Target, a PaaI family thioesterase from Prevotella: MRKISNPFEGKQGYNCFGCCKDNPIGAHMDFYEDGDDIVSFWKPDGNYQGWVNVLHGGIQATLMDEIAGWVVFRKLQLMGVTSKLEVKYKQPVLTTELQLTLRGRILKQVRNLVTIGVTLENSHGEICTEAMALYYLFDEKKSKENGFVGCHLEGDEILL

Starting minibinder: QNFTDEELAEYFEEALEELAALINNGDSREAMEEFMDFLEEIDDYITDEQFDALVQAFLRFIQ

The predicted pose of the binder on its target:
């Protein structure tokens, strides 16, 4: 799998909780392309707990919403907004996990409406949480007006 | 050849009965999947305005 470059890095006012590396309280996610999937590896810690040693369900939802957005950026080269996020918590996730794996892909698209499936796995390969995002796409003009300049694999933008 | 608004409302009311059964059973993910299938089925027969209206109606329905 190959790493995806962050097209928002360095932009004025950019401070996303999910992916901005300069956000001091952010999740600092990186993203990779693996065929049809977008993948992120994330290490929790006690700052993100809900119950003692248990990763907060809201933090899980935030990570899953973020990767759904990156599926849109990378696969569709557009921006959009989440209209609905359905989350199913199947088993607890510990804040002591060495690494979580988030994986997202497009399930179906009709015009500017897209469903995206997301899974969260623990370090033992168990799917702990699932989500489906209903995404409303901007067109290309509106995406550019919101600062989107394209989403490329690391190394490919050098060739431009 | 697009559906009239009256024709579309009739088809959507029929789809709503199926969606309501899924929602009533707690199958909200399946309801979203069925709605996407419905939109795909009628995509060739609806305008952009009709499409947007259906999406907004569905989102209000599943709240």
């Amino acid at each position: 799998m190959r790493k995806i470059s962050n097209p928002f890095e360095g932009k004025q006012g950019y401070n996303c909780f999910g992916c901005c590396k300069d956000n001091p309280i952010g999740a600092h996610m990186d993203f990779y392309e693996d065929g049809d999937d977008i993948v992120s590896f994330w290490k929790p810690d006690g700052n993100y707990q809900g119950w003692v040693n248990v990763l907060h369900g809201g933090i899980q939802a935030t990570l899953m919403d973020e990767i759904a957005g990156w599926v849109v950026f990378r696969k569709l080269q557009l921006m959009g907004v989440t209209s609905k996020l359905e989350v199913k918590y199947k088993q607890p996730v510990l804040t002591t996990e060495l690494q979580l794996t988030l994986r997202g892909r497009i399930l179906k698209q009709v015009r500017n409406l897209v469903t995206i499936g997301v899974t969260l796995e623990n370090s033992h390969g168990e799917i702990c949480t699932e989500a489906m995002a209903l995404y409303y796409l901007f067109d290309e003009k509106k995406s550019k007006e919101n600062g989107f300049v394209g989403c490329h694999l690391e190394g490919d933008e050098i060739l431009l | 050849q697009n559906f009239t608004d009256e024709e579309l409302a009739e088809y959507f009311e029929e789809a709503l009965e199926e969606l309501a059964a899924l929602i009533n059973n707690g199958d909200s993910r399946e309801a979203m999947e069925e709605f996407m299938d419905f939109l795909e089925e009628i995509d060739d027969y609806i305008t952009d305005e009709q499409f947007d209206a259906l999406v907004q109606a569905f989102l209000r329905f599943i709240q």

All structures and binding effects here are computed, and only experiments could confirm them.

## Mutant 1

Thr47Glu with Phe51Leu is expected to hurt relative to the starting design, which remains the baseline. In the binder's loop, Thr47 makes a backbone hydrogen bond to target Arg111 that Glu47 loses. On helix 3, Phe51 rests against target Val110 and Arg111, whereas leucine reaches only Arg111. Thinner nonpolar cover here may contribute, though the swaps cannot be judged separately.

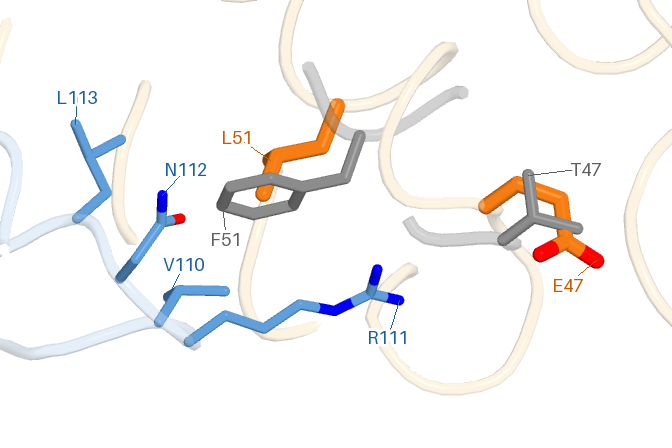
Phe51Leu and Thr47Glu near target Val110 to Leu113, with old side chains gray, new ones orange and target residues blue. Throughout, dashed lines are the polar contacts of just the one model drawn; the discussion ignores those that don't recur across predictions.

## Mutant 2

Asp43Asn and Phe51Tyr leave predicted affinity about level and are not kept. On helix 2, Asn43 trades a salt bridge with target Arg111 for a hydrogen bond. Tyr51 adds hydrogen bonds to target Asn112 and the Val110 backbone, while binder Thr47 loses its backbone bond. The gains and losses may cancel.

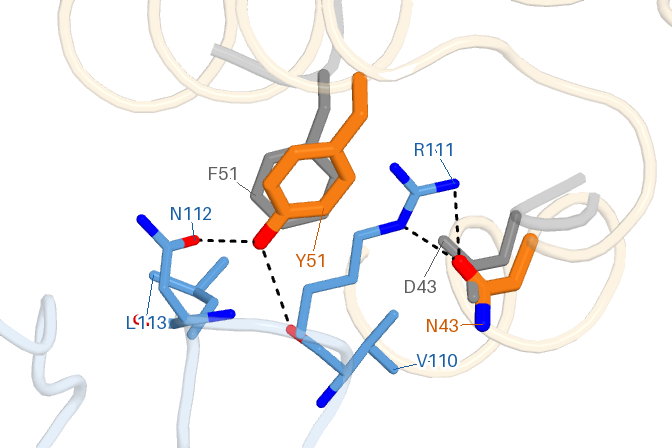
Phe51Tyr and Asp43Asn beside target Val110, Arg111, Asn112 and Leu113.

## Mutant 3

Pairing Asp43Asn with Leu59Phe is expected neither to help nor to hurt, so the baseline stands. Asn43 again hydrogen-bonds to target Arg111, suggesting that the charge at this binder position is dispensable. On helix 3, the larger Phe59 reaches target Leu134 as well as Ser83, without evident benefit.

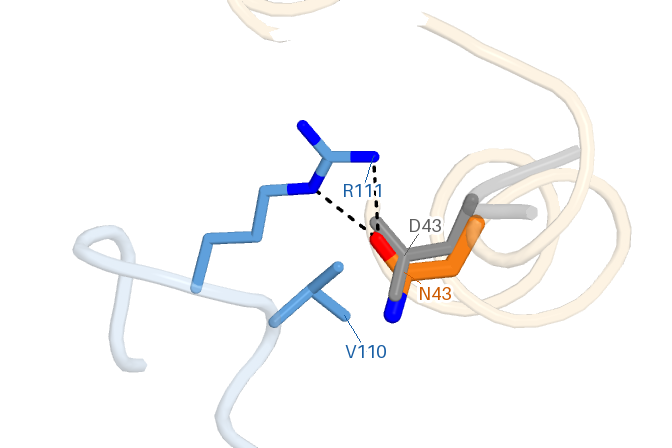
Asp43Asn next to target Val110 and Arg111.

## Mutant 4

Predicted affinity holds steady with Thr47Tyr and Ile62Trp, and neither is adopted. Near the end of helix 3, tryptophan lies against target Lys84 as isoleucine does. Tyr47 gives up the backbone bond to target Arg111, so losing that bond alone probably does not explain mutant 1.

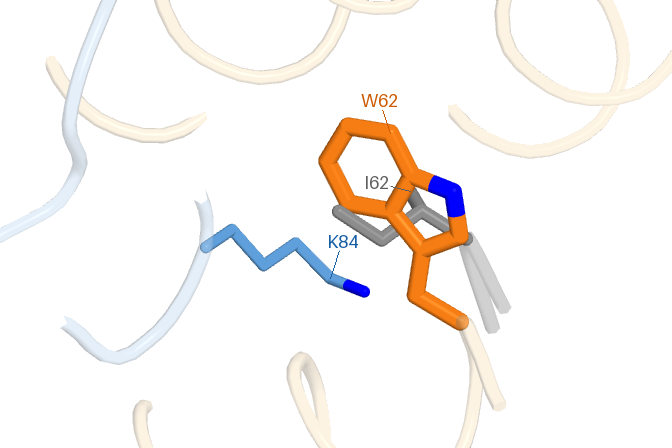
Ile62Trp beside target Lys84.

## Mutant 5

Glu14Ala, Glu18Ile, Ser28Gly and Arg29Asp together make little difference to predicted affinity, and the baseline stays. The first two sit on helix 1, with no lasting target contact. On helix 2, Gly28 loses serine's hydrogen bond to target Glu86, while the charge reversal lets Asp29 form a salt bridge with target Lys88 and still touch Met132. One polar link may simply replace another.

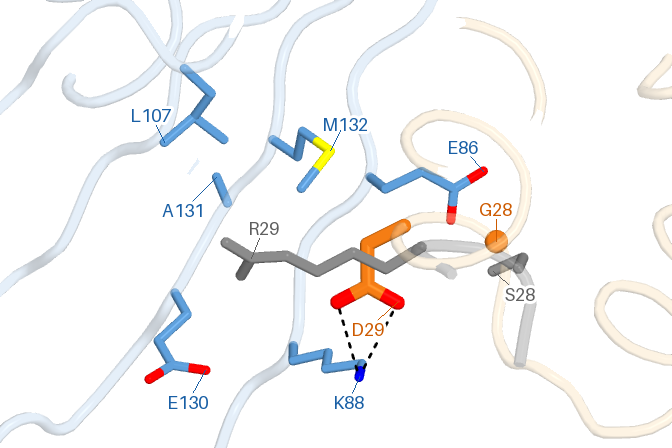
Arg29Asp and Ser28Gly near target Glu86, Lys88 and Met132.

## Mutant 6

With Asp37Glu and Asp48Asn, predicted affinity is essentially unchanged, and both are set aside. The longer Glu37 on helix 2 loses the salt bridge to target Lys108. On helix 3, Asn48 holds target Arg111 by a hydrogen bond instead of a salt bridge. Binder Glu40 and Asp43 still pair with these target residues, which may cushion the losses.

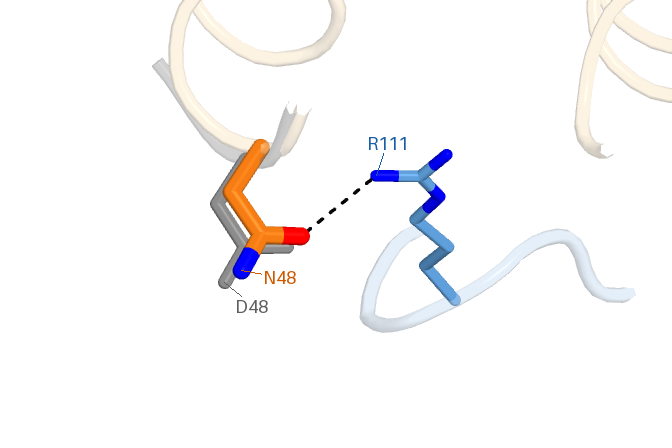
Asp48Asn beside target Arg111.

## Mutant 7

Leu39Tyr, Asp43Val, Phe51Gln and Asp52Glu are expected to be neutral as a set and are not carried forward. Target Arg111 loses its salt bridges and its backbone bonds to the binder, but gains a hydrogen bond from Gln51. On helix 2, Tyr39 extends to target Leu113 and Asn112, and Glu40 settles against target Val110. On helix 3, Glu52 adds contact with target Tyr136. This new packing may make up for the missing bonds and the lost Phe51 ring.

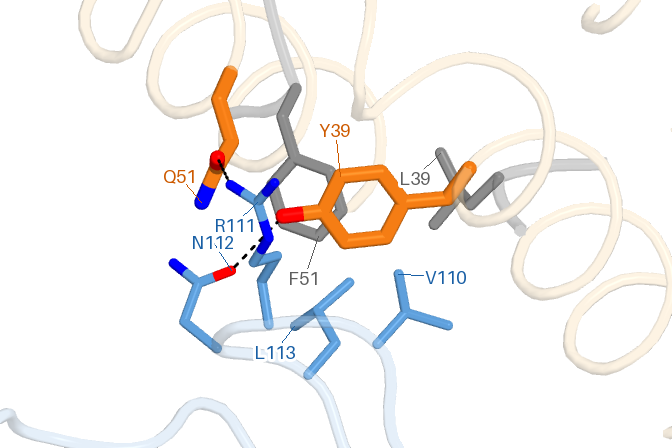
Phe51Gln and Leu39Tyr around target Val110 to Leu113.

## Mutant 8

Asp37Asn plus Ile62Thr leaves predicted affinity where it is, and the baseline too. Uncharged Asn37 only grazes target Lys108, again suggesting that this salt bridge is expendable. Thr62 exchanges nonpolar contact with target Lys84 for a hydrogen bond.

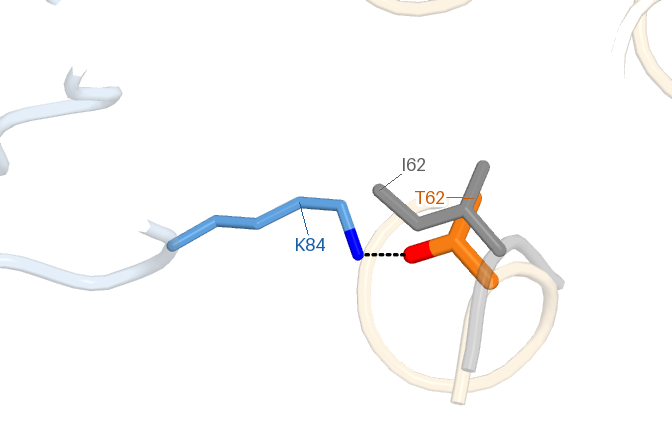
Ile62Thr next to target Lys84.

## Mutant 9

Met36Phe and Glu40Asp make predicted affinity fall sharply and are dropped. From helix 2, Met36 nestles among target Lys108 to Val110 and Leu113 to Thr115. Phenylalanine keeps most of these neighbors but loses Val110 and gains Leu134, so a rigid ring may fit less well than a flexible chain. The shorter Asp40 also loses the salt bridge to target Lys108. Either swap could be responsible.

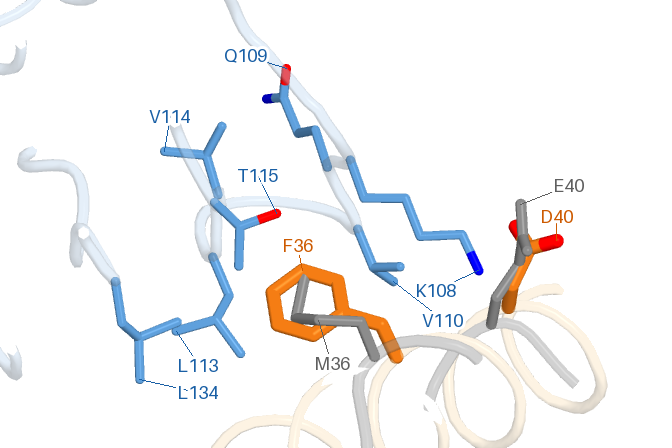
Met36Phe and Glu40Asp among target Lys108, Val110, Leu113, Thr115 and Leu134.

## Mutant 10

With Glu18Ile, Arg29Asp, Glu33Met and Val55Tyr, predicted affinity rises, and all four enter the baseline. On helix 2, Glu33 touches only target Met132, whereas methionine also spreads over Leu107, Lys108 and Thr115. On helix 3, Tyr55 keeps valine's contacts with target Leu113 and Tyr136 and adds a hydrogen bond to Ser83. Asp29 pairs with target Lys88, Ile18 stays off the interface, and binder Phe58 now meets target Leu134.

Glu18Ile and Arg29Asp also appear in neutral mutant 5. The broader coverage by Met33 and Tyr55 is therefore the likelier cause, although neither is tested alone.

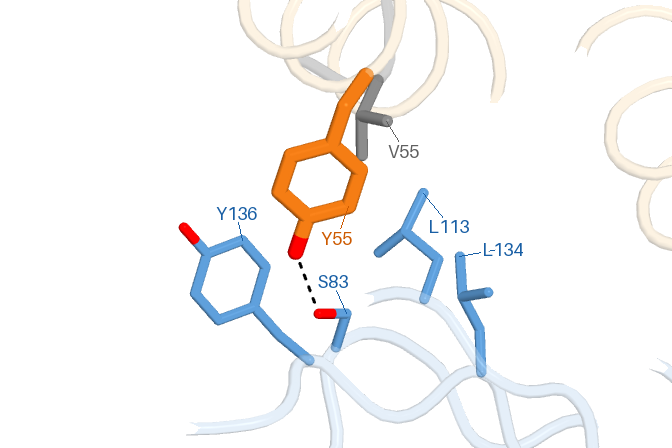
Val55Tyr among target Ser83, Leu113, Leu134 and Tyr136.

## Mutant 11

Met33Tyr with Met36Gln is expected to hurt badly and is rejected. In the baseline, these methionines cover adjoining patches around target Lys108 and Thr115. The mutant cannot be placed reliably on the target, so its contacts are unknown. A bulky ring and a polar amide may be poor substitutes for pliable, nonpolar chains.

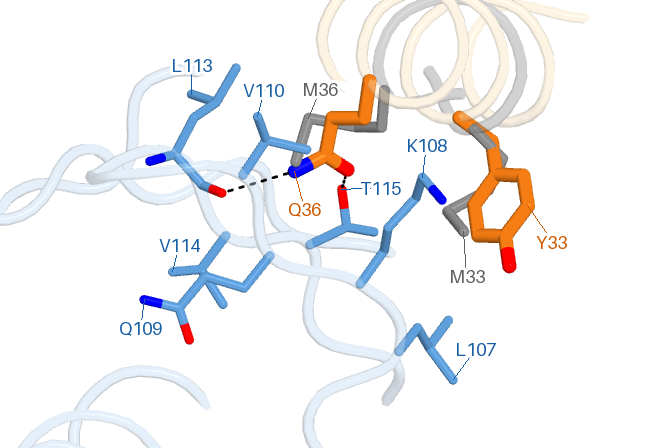
Met36Gln and Met33Tyr with target Leu107 to Val110 and Leu113 to Thr115.

## Mutant 12

Met36Arg and Leu39Tyr bring a steep fall in predicted affinity, so the baseline holds. Both original residues touch target Val110, and no dependable binding arrangement emerges without them. Tyr39 is tolerated in mutant 7, which casts suspicion on Arg36. It would bring a positive charge into a largely nonpolar site beside target Lys108.

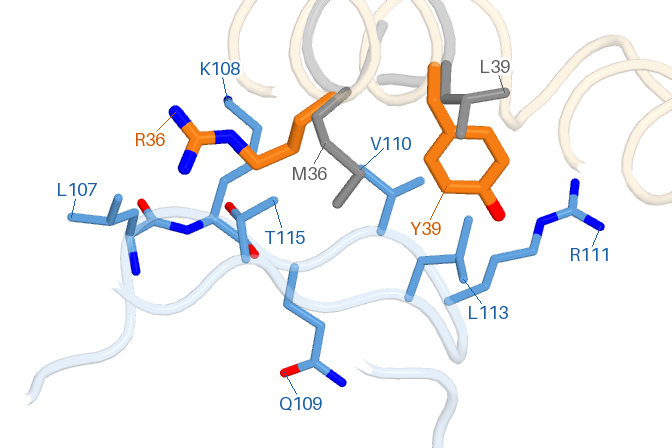
Met36Arg and Leu39Tyr, overlaid on the baseline's pose, near target Lys108, Val110 and Leu113.

## Mutant 13

Asp29Glu, Phe35Ala, Asp37Phe and Leu59Phe are expected to hurt greatly, and none is kept. Glu29 preserves the salt bridge to target Lys88, Phe37 leans on target Lys108 without the former charge pairing, and Phe59 meets target Leu134. Ala35, on helix 2, loses only a glancing contact with target Leu113. Binder Asp43 and Tyr55 also lose packing against target Val110 and Ser83, respectively.

These changes hardly explain so large a fall, since earlier mutants tolerate Phe59 and the loss of Asp37. Phe35 may instead support the binder's own fold.

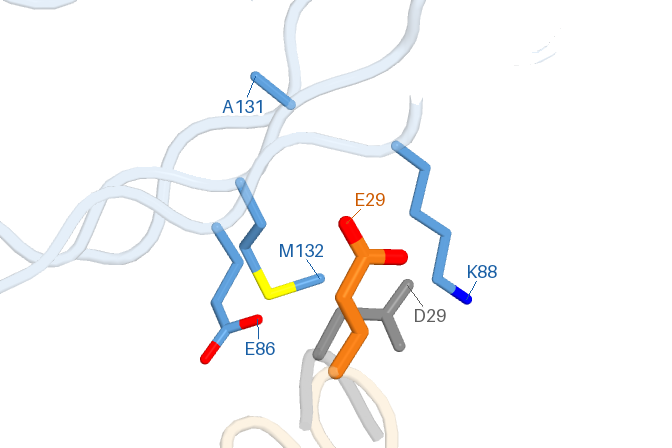
Asp29Glu near target Glu86, Lys88, Ala131 and Met132.

## Mutant 14

Ser28Gly and Ile62Ser are expected to help, and both join the baseline. Gly28 largely withdraws from target Glu86. Ser62 replaces isoleucine's nonpolar contact with target Lys84 by side-chain and backbone hydrogen bonds. Binder Met32 gains contact with target Leu134, and binder Leu59 with target Lys84. Smaller residues may let the helices seat more closely, but Gly28 and a hydrogen-bonding Thr62 each occur in neutral mutants, so the cause is uncertain.

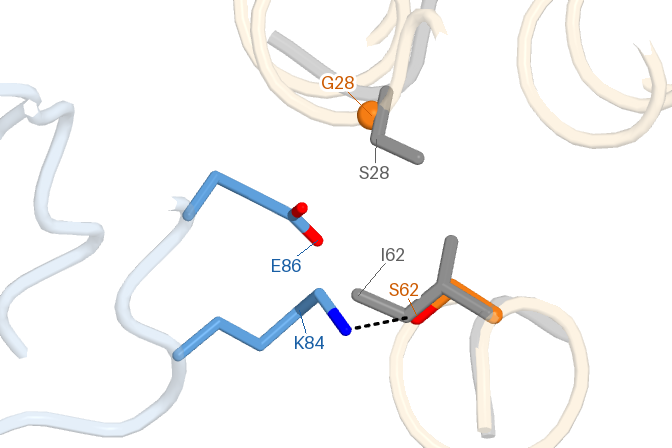
Ile62Ser and Ser28Gly beside target Lys84 and Glu86.

## Mutant 15

Under Asp48Thr, Phe51Arg, Phe58Thr and Ser62Glu, predicted affinity falls far, and the set is discarded. No trustworthy placement is found for this mutant. The swaps remove an acid paired with target Arg111, the rings covering target Val110, Leu113 and Leu134, and the serine bonded to target Lys84. Lost nonpolar cover and repulsion between binder Arg51 and target Arg111 are both plausible causes.

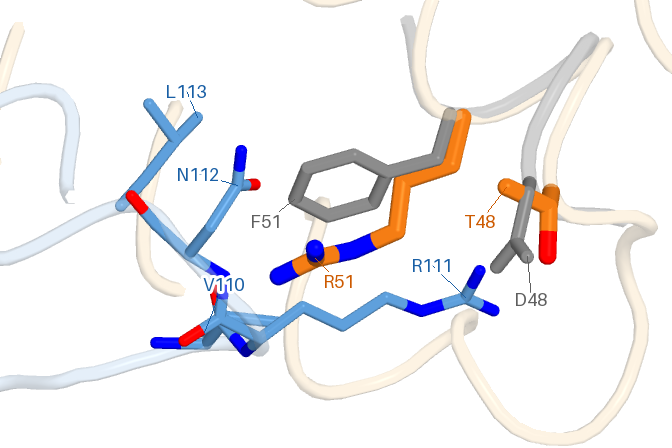
Phe51Arg and Asp48Thr, overlaid on the baseline's pose, near target Val110 to Leu113.

## Mutant 16

Asp29Leu, Glu40Gln, Phe58Trp and Ser62Asp are expected to hurt and are not retained. Leu29 and Gln40 stay in contact with the target but give up the salt bridges to its Lys88 and Lys108. Trp58 scarcely reaches target Leu134. Asp62 pairs with target Lys84 but sits close to the like charge of Glu86. Binder Met33 also slips off target Lys108 and Thr115, so several losses may add up.

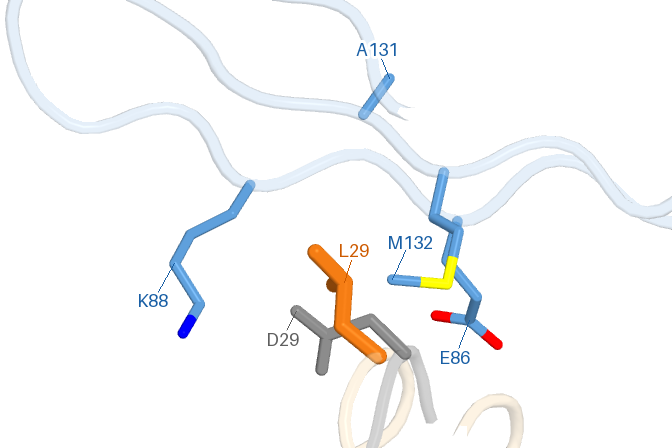
Asp29Leu near target Glu86, Lys88, Ala131 and Met132.

## Final design

Mutant 14 is the best overall, with predicted affinity far above the start and a confidently modelled interface. It carries Glu18Ile, Ser28Gly, Arg29Asp, Glu33Met, Val55Tyr and Ile62Ser.

Final sequence: QNFTDEELAEYFEEALEILAALINNGDGDEAMMEFMDFLEEIDDYITDEQFDALYQAFLRFSQ

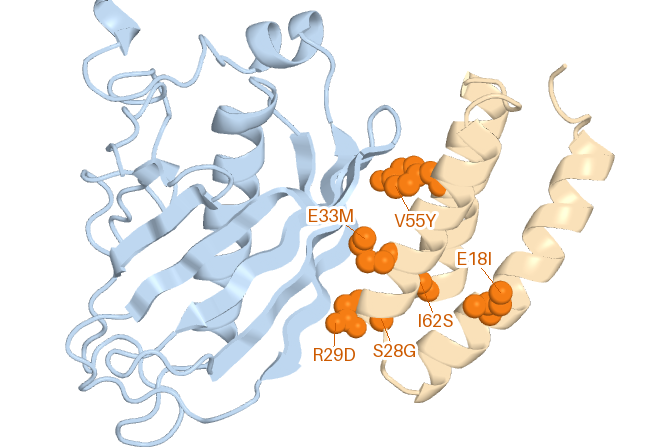
The final complex, with the target pale blue, the binder pale orange and side chains changed from the start as orange spheres.

## What the target wants

The predictions favor flexible, nonpolar side chains on helix 2, where binder Met32, Met33 and Met36 cover the target's strands around Leu113, Thr115 and Met132. On helix 3 they favor aromatic rings: Phe51 by target Val110, Tyr55 by target Ser83 and Tyr136, and Phe58 by target Leu134. Tyrosine is also tolerated at binder position 51.

Around this core, the favored design sets Asp29 against target Lys88, Glu40 against target Lys108, and a small, polar Ser62 against target Lys84, with glycine at binder position 28. Binder Asp43, Asp48 and the intervening loop hold target Arg111, although the charges at binder positions 37, 43 and 48 appear negotiable.

The predictions argue most consistently against replacing Met36, since mutants with an aromatic, polar or charged residue there all fare much worse. They also caution against shrinking Phe35, altering Glu40, or placing leucine or arginine at binder position 51. Each of these warnings rests on swaps made in combination.